Side-chain replacements in a minibinder against SigE

A tyrosine, the second of an adjacent pair, marked a largely helical site on the target, the ECF RNA polymerase sigma factor SigE from Eubacteriales. All structures and effects on binding described here were computed, not measured.

Target sequence: MTEAEFLPLFDQYRPMVYGLALSYTRSPQDAEDVCQEVFLTLLEKPPAPGKERPWLARVAVNRCRDLLTSPWRRRRENDDTALERLTFETPEEAGLFAALGALSPDSRALLHLRYYEGFTVAELARQFRTTAPALSARLYRAKQQLRKKLEELSYEEALSEDF

Starting binder, 72 residues: MNRVRRTYLKLYAGILAAMIEDAARYTRAYADASRDPRFSPEDRERFARKAERFARARERTTRAYRRVRRRL

Computed backbone of the complex, before any changes:
């Protein structure tokens, strides 16, 4: 694609791709690396016009998965600990970060896409080649896991369970 | 506040908002069922207890949500 086509898309979607990769990998350095690779892919092998947002989200998740399973790249929960200590202002904020870290990377990505980026259940089901009921069940279970982990860590006022 | 922290606080706020909506929906459903004479008295009492538990969950989750929003 041309520079005139690429630059507006980069400016529009870079924050989404970075934030999604950050949620998945829990590493600012890895998130930058994923972001660079995703936008190189957009430049070289773009999707159909008007399909960029869901395509970028899928490519970003796939690159994150490849990164975290590669023996030649990063994989470390240790980066989570360092980031936590340097970034968060209160034990409650650090507790949230730790609780999200206990979820699988795929669950973190689903929560991020649904509740931070505002993708619908239908959009996500299509993107991840599953049914809307199956995706809704995964989102519900991820929220339940998060609630239980927050209660276990006791880093903020406990939420009553009954979900 | 830095970009990483802001991202995680916004994500948490979005998740809490969804949990509030879930709790509100269940509170209404069980409260309505607890007043429906087509159910046995035992079932209506069980539904009333469920409605109360979801109402408390909604209140606690709403307080957490407001704390997070004030930090943003």
């Amino acid at each position: 694609m041309t520079e005139a086509e690429f630059l507006p898309l980069f400016d529009q979607y870079r924050p989404m791709v970075y934030g999604l990769a950050l949620s998945y990998t829990r590493s600012p350095q890895d998130a930058e690396d994923v972001c660079q690779e995703v936008f190189l892919t957009l430049l070289e092998k773009p999707p159909a016009p008007g399909k960029e947002r869901p395509w970028l989200a899928r490519v970003a998740v796939n690159r994150c998965r490849d990164l975290l399973t590669s023996p030649w790249r990063r994989r470390r929960e240790n980066d989570d600990t360092a980031l936590e200590r340097l970034t968060f202002e209160t034990p409650e904020e650090a507790g949230l970060f730790a609780a999200l870290g206990a979820l699988s990377p795929d669950s973190r990505a689903l929560l991020h896409l649904r509740y931070y980026e505002g993708f619908t259940v239908a959009e996500l089901a299509r993107q991840f080649r599953t049914t809307a009921p199956a995706l809704s069940a995964r989102l519900y279970r991820a929220k339940q896991q998060l609630r239980k982990k927050l209660e276990e860590l006791s880093y903020e006022e406990a939420l009553s369970e009954d979900f | 506040m830095n970009r990483v922290r802001r991202t995680y606080l916004k994500l948490y706020a979005g998740i809490l908002a969804a949990m509030i909506e879930d709790a509100a929906r269940y509170t209404r459903a069980y409260a309505d069922a607890s007043r429906d004479p087509r159910f046995s008295p035992e079932d209506r009492e069980r539904f009333a207890r469920k409605a109360e538990r979801f109402a408390r969950a909604r209140e606690r989750t709403t307080r957490a949500y407001r704390r997070v929003r004030r930090r943003l």

The binder's first helix lay against target residues including Leu22, Phe97, Tyr115, Tyr116 and Lys143, while its second reached Glu92 and Glu93. Every replacement below was made in the binder. Each step was compared with the reference, the best design so far, which changed only when a variant surpassed it.

Leucine 9 to phenylalanine with phenylalanine 54 to leucine was computed to be strongly unfavorable. Leu9, in the first helix, had rested on target Glu93, and Phe54, in the second, on target Asp162 and Phe163. The variant had no reliable pose, so neither replacement could be singled out.

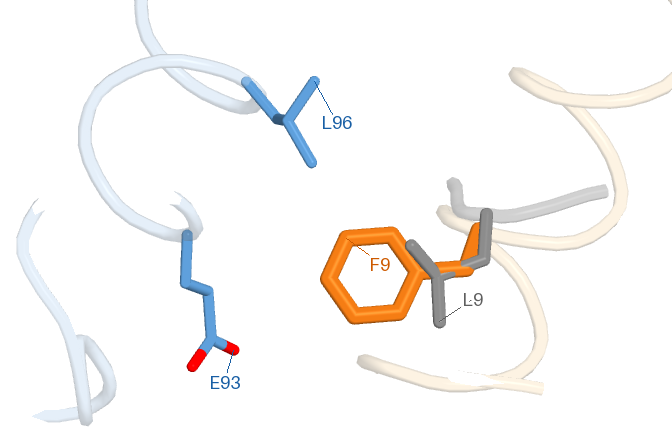
Leucine 9 to phenylalanine near target Glu93 and Leu96, with the old side chain gray, the new one orange and target residues blue. These views use one predicted model apiece and draw its polar contacts as dashes; the description keeps to bonds found in a majority of the models.

Asparagine 2 to aspartate, threonine 7 to valine, aspartate 22 to asparagine and aspartate 43 to serine together ranked worse, leaving the pose uncertain. Positions 2 and 43 had lacked stable contacts, and Thr7 had touched target Leu22. Neutralizing Asp22 removed the charge that paired with target Lys143, a plausible cost.

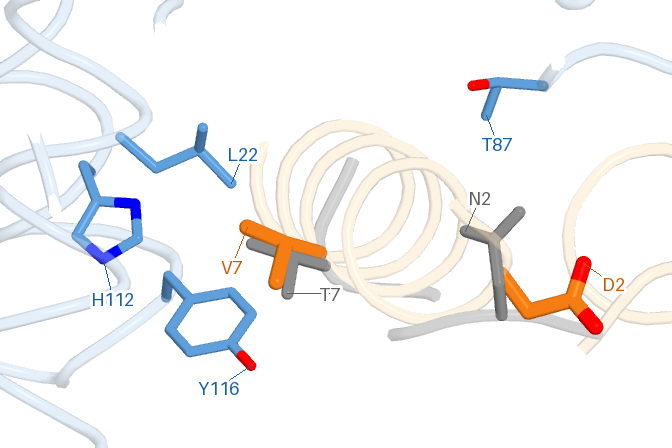
Threonine 7 to valine and asparagine 2 to aspartate, with target Leu22, Thr87, His112 and Tyr116.

Arginine 5 to leucine, threonine 7 to isoleucine, lysine 10 to glutamate and alanine 64 to leucine came out ahead in the prediction and became the reference. Leu5 traded salt bridges to target Glu89 and Glu93 for packing on Phe88, and Ile7 lay against target Tyr18 and Tyr116. Glu10, able to accept a hydrogen bond where lysine could not, formed one with Tyr116. In the second helix, Leu64 and Arg67 gained contact with target Glu92, and Arg71 switched a salt bridge from Glu92 to Glu89. Better coverage of the aromatic rings may have contributed, but no replacement was isolated.

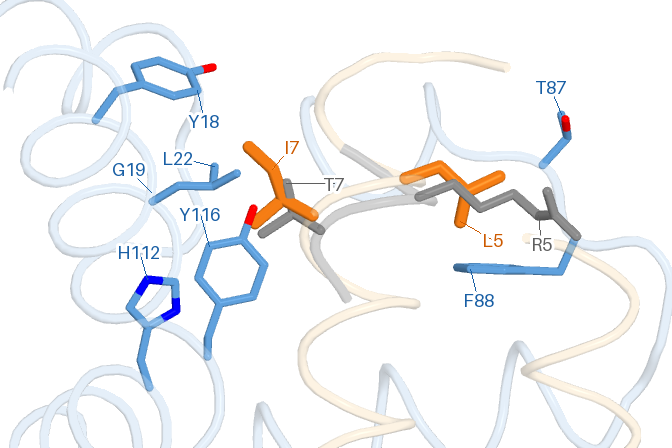
Threonine 7 to isoleucine and arginine 5 to leucine, with target Tyr18, Leu22, Phe88 and Tyr116.

Alanine 18 to phenylalanine with arginine 71 to leucine was expected to hurt greatly. Ala18 had sat against target Tyr115, perhaps with little room for a ring. Arg71, near the binder's C terminus, had bridged target Glu89 and Glu93, as leucine could not. No dependable pose emerged.

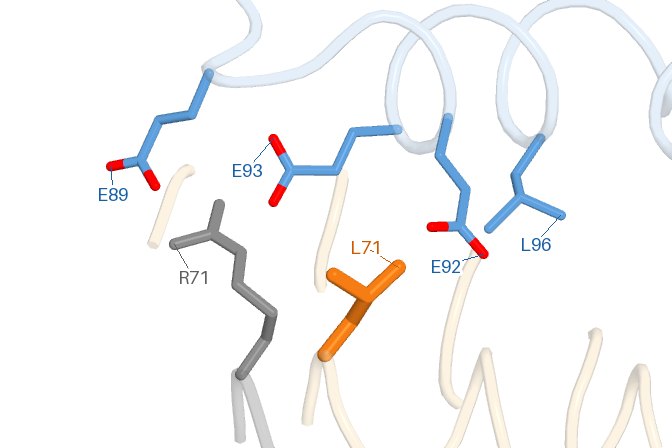
Arginine 71 to leucine, with target Glu89, Glu92, Glu93 and Leu96.

Alanine 18 to isoleucine, alanine 23 to tryptophan, phenylalanine 54 to serine and arginine 56 to lysine ranked far worse, without a settled pose. Of these four positions, only 18 had consistently touched the target in the reference. Crowding against its Tyr115 was again possible, though changes to the binder's own packing could also have mattered.

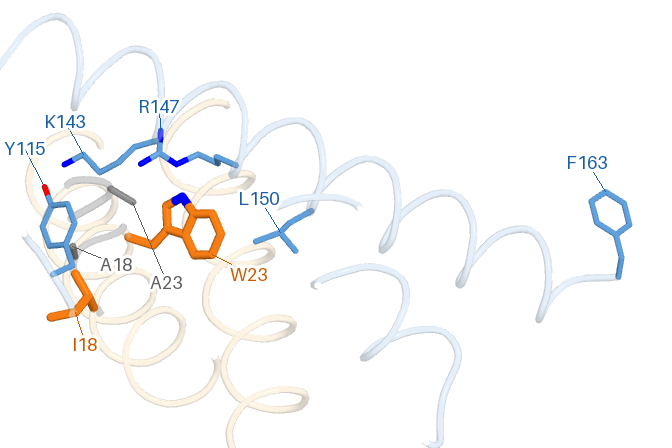
Alanine 18 to isoleucine and alanine 23 to tryptophan, with target Tyr115, Lys143 and Arg147.

Tyrosine 26 to lysine with lysine 50 to isoleucine made binding much less likely, by the model. Lys50 had no lasting target contact, whereas Tyr26, late in the first helix, had leaned on target Tyr140. Losing that ring pairing might explain why the variant could not be placed with confidence.

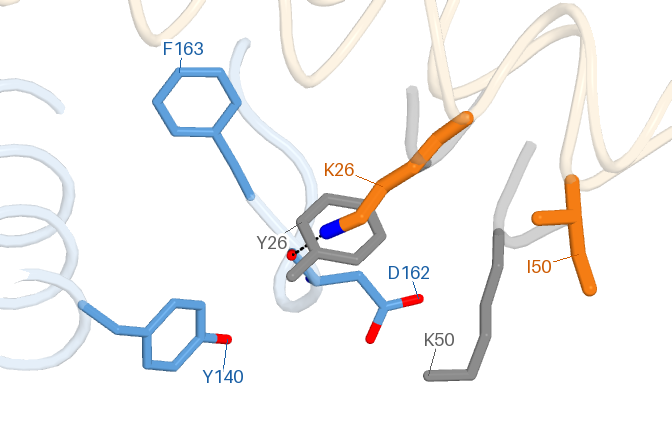
Tyrosine 26 to lysine and lysine 50 to isoleucine, with target Tyr140, Asp162 and Phe163.

Isoleucine 7 to methionine, glutamate 10 to valine, alanine 18 to valine and phenylalanine 54 to tyrosine fell far behind in the prediction. The first three altered residues resting on target Tyr18, Tyr115 and Tyr116, and valine could not supply Glu10's hydrogen bond. With the pose unresolved, their shares were unknown.

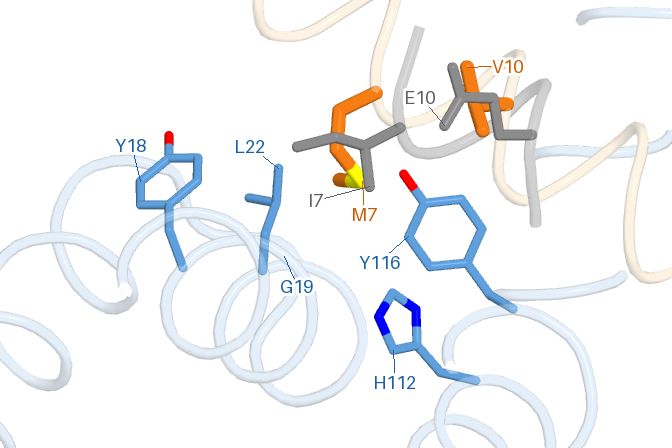
Isoleucine 7 to methionine and glutamate 10 to valine, with target Tyr18, Leu22 and Tyr116.

Aspartate 22 to tryptophan, phenylalanine 54 to tryptophan, leucine 64 to arginine and arginine 71 to lysine were computed to be highly unfavorable together. Trp22 could not form the salt bridge to target Lys143, and Arg64 put a charge where leucine had met target Glu92. Lys71 stayed positive but lacked arginine's broad guanidinium group for spanning two glutamates. No credible pose remained.

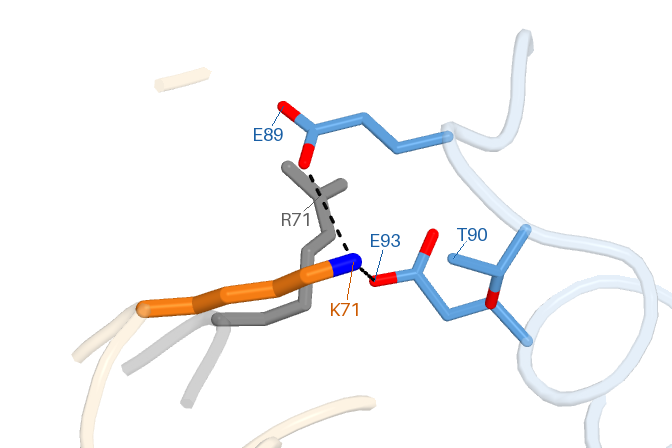
Arginine 71 to lysine, with target Glu89, Thr90 and Glu93.

Glutamate 10 to methionine with arginine 71 to alanine ranked worse. Here the contacts could be read: Met10 still lay on target Tyr116 but made no hydrogen bond, and Ala71 only grazed target Glu93, with both salt bridges gone. Leu64 gained contact with target Leu96, which apparently did not offset the polar losses.

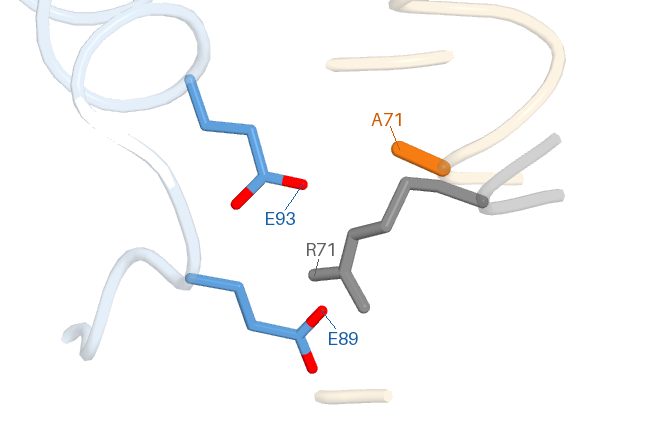
Arginine 71 to alanine, with target Glu89 and Glu93.

Leucine 5 to phenylalanine with aspartate 22 to glutamate was expected to hurt substantially and gave no firm pose. Both kept their chemical class but grew larger, suggesting that size mattered beside target Phe88, Lys143 or both.

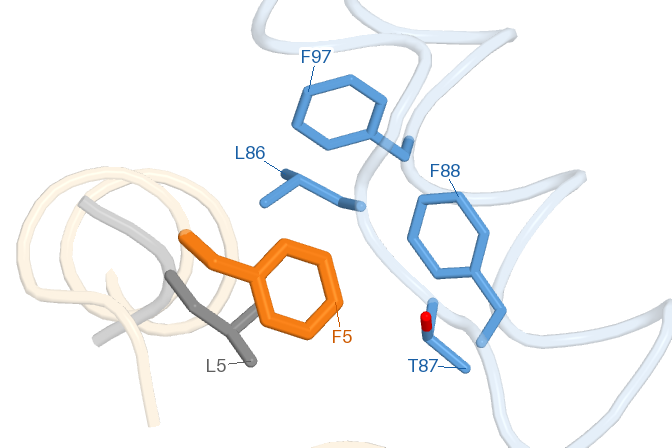
Leucine 5 to phenylalanine, with target Leu86, Thr87, Phe88 and Phe97.

Leucine 5 to asparagine with glutamate 10 to valine came out far behind in the prediction. A polar amide replaced the hydrocarbon that had met target Phe88, and position 10 lost its hydrogen-bonding group for target Tyr116. Either could have unsettled the pose.

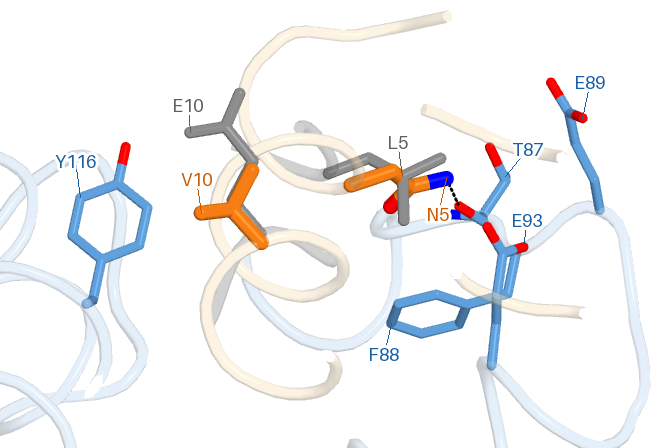
Leucine 5 to asparagine and glutamate 10 to valine, with target Phe88, Glu89 and Tyr116.

Tyrosine 8 to leucine with tyrosine 26 to phenylalanine was computed to be favorable and was carried forward. Tyr8 had hydrogen-bonded to the backbone of target Leu22 and touched Leu22, Phe97 and Leu100, and Leu8 retained only the Phe97 contact. Phe26 stayed on target Tyr140, so that pairing needed no hydroxyl. The contacts did not explain the gain.

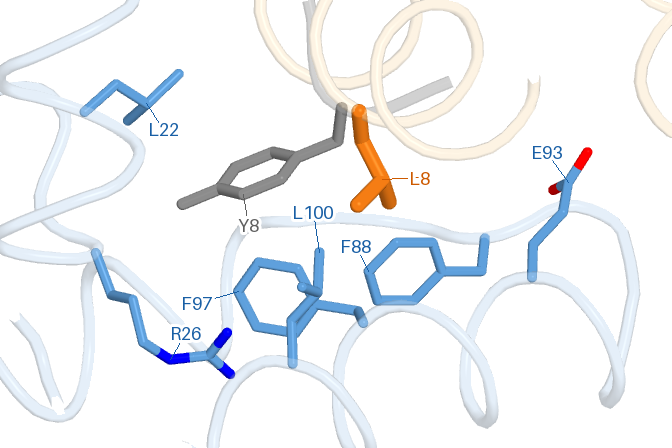
Tyrosine 8 to leucine, with target Leu22, Phe88, Phe97 and Leu100.

Leucine 8 to glutamate with glutamate 10 to aspartate ranked far worse, with no trustworthy pose. A charge against the nonpolar ring of target Phe97 was probably costly, and the shorter Asp10 may have fallen short of target Tyr116.

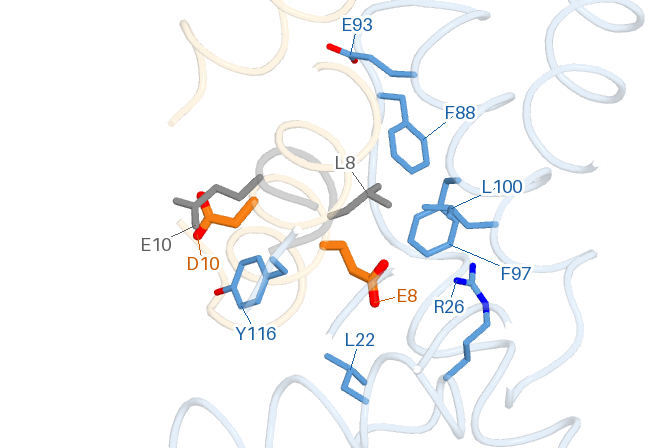
Leucine 8 to glutamate and glutamate 10 to aspartate, with target Phe97, Leu100 and Tyr116.

Leucine 8 to lysine, alanine 18 to glycine and arginine 71 to tyrosine left the binder much less likely to bind, by the model. The opposite charge now occupied the position facing target Phe97. Glycine removed the methyl group that met target Tyr115 and may have loosened the helix, while Tyr71 could form no salt bridges. The placement was uncertain.

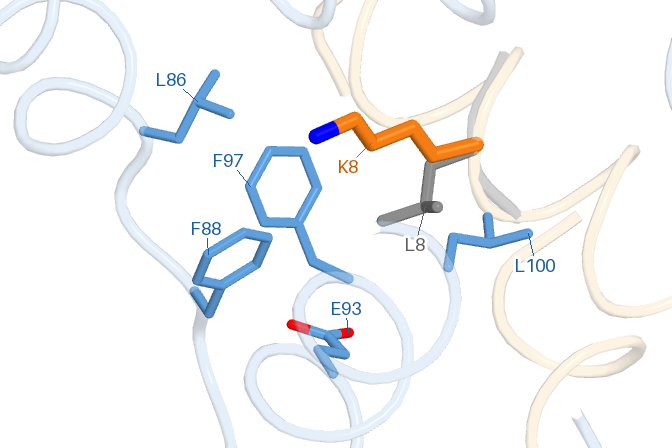
Leucine 8 to lysine, laid onto the earlier design's pose, with target Phe88, Phe97 and Leu100.

Isoleucine 7 to leucine, alanine 18 to phenylalanine and arginine 71 to asparagine were computed to be strongly unfavorable. Ile7 had fitted among target Tyr18, Gly19, Leu22 and Tyr116, where branching might matter. However, this variant, which lacked a reliable pose, also repeated the bulk at 18 and charge loss at 71 seen in earlier setbacks.

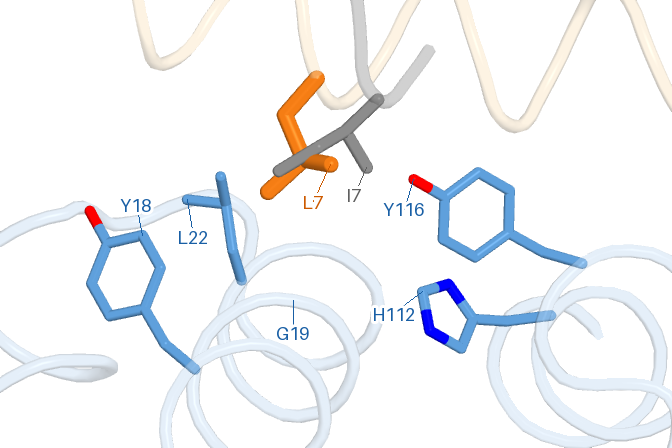
Isoleucine 7 to leucine, with target Tyr18, Gly19, Leu22 and Tyr116.

Phenylalanine 54 to tryptophan, alanine 57 to valine and arginine 60 to glutamine, all in the second helix, were expected to help and formed the new reference. Trp54 reached target Arg147, and Val57 brushed Arg147 and Glu151, where neither predecessor had held a contact. Gln60 gave up a faint touch on Glu151, and Glu10's hydrogen bond to target Tyr116 lapsed. Added packing around Arg147 may have outweighed these losses. The earlier setback involving Trp54 thus probably reflected its accompanying replacements.

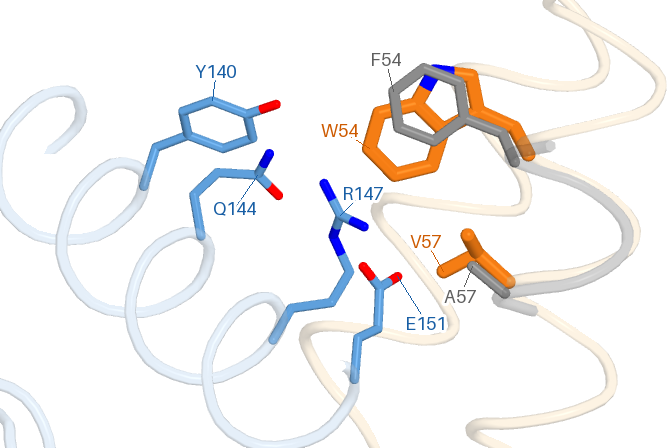
Phenylalanine 54 to tryptophan and alanine 57 to valine, with target Gln144, Arg147 and Glu151.

Tyrosine 12 to phenylalanine with glutamine 60 to arginine ranked better and was kept. Phe12, in the first helix, lost a hydrogen bond to the backbone of target Leu96 but added Leu150 to its contacts with Leu96, Leu100 and Leu146, surroundings suited to a nonpolar ring. The restored Arg60 formed a salt bridge with target Glu151, and Leu5 gained contact with target Glu89. Either replacement could have supplied the gain.

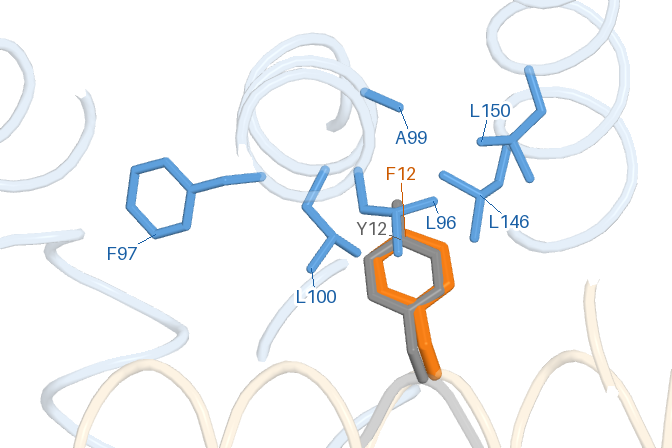
Tyrosine 12 to phenylalanine, with target Leu96, Leu100, Leu146 and Leu150.

Methionine 19 to glutamate, aspartate 22 to serine, arginine 67 to proline and arginine 71 to methionine came out far behind in the prediction, with no convincing pose. Met19 had lain along target Lys143 and Arg147, and the other three had formed salt bridges to target Lys143, Glu92, Glu89 and Glu93. An acid at 19 evidently did not compensate, and proline may also have disrupted the second helix.

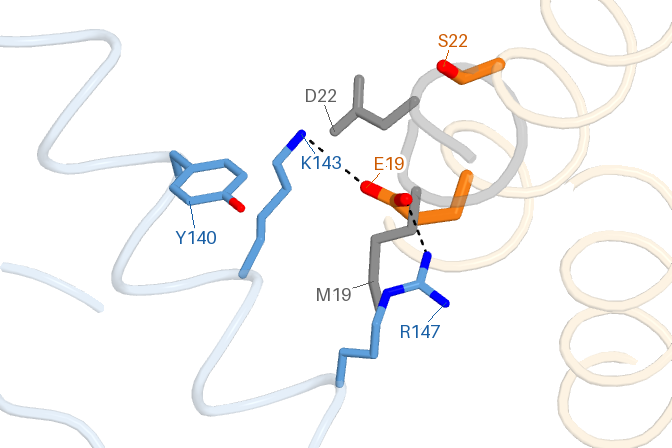
Methionine 19 to glutamate and aspartate 22 to serine, with target Tyr140, Lys143 and Arg147.

The best design overall was the reference that acquired Phe12 and regained Arg60. It ranked far better than the start and had a confidently predicted interface. It carried Leu5, Ile7, Leu8, Glu10, Phe12, Phe26, Trp54, Val57 and Leu64 as replacements. In its model, Glu10 again hydrogen-bonded to target Tyr116, Val57 rather than Trp54 held the contact with target Arg147, and Leu64 lay on target Leu96.

Final binder: MNRVLRILLELFAGILAAMIEDAARFTRAYADASRDPRFSPEDRERFARKAERWARVRERTTRLYRRVRRRL

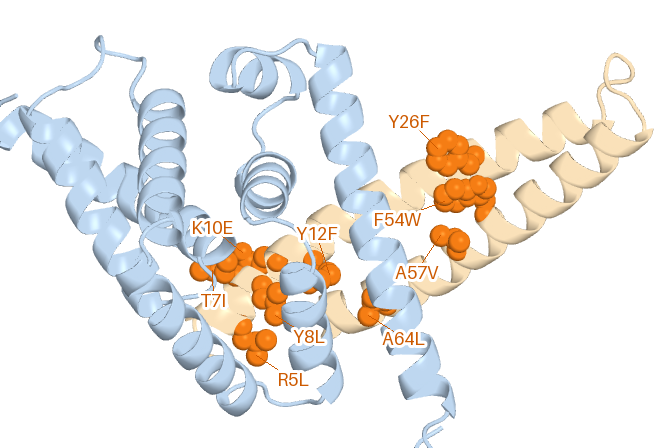
The whole final complex, with the target pale blue, the binder pale orange and side chains that differ from the start as orange spheres.

For this target, the predictions favored a nonpolar face along the binder's first helix. Leucines at 5 and 8 met target Phe88 and Phe97, isoleucine at 7 met Tyr18, Leu22 and Tyr116, and phenylalanine at 12 sat among the target's leucines. Binder Leu11, Ile15 and Met19 continued this face, with a small alanine at 18 against target Tyr115 and an aromatic ring at 26 against Tyr140. Around it, the predictions favored matched polar partners: glutamate at 10 for target Tyr116, aspartate at 22 for Lys143, and arginines at 60, 67 and 71 for Glu151, Glu92 and the Glu89 and Glu93 pair. They argued against charge at 8, lysine at 26, a larger or polar substitute for Leu5, and any tested departure from Ala18, Asp22 or Arg71. Because replacements always came in groups, these preferences remained inferences.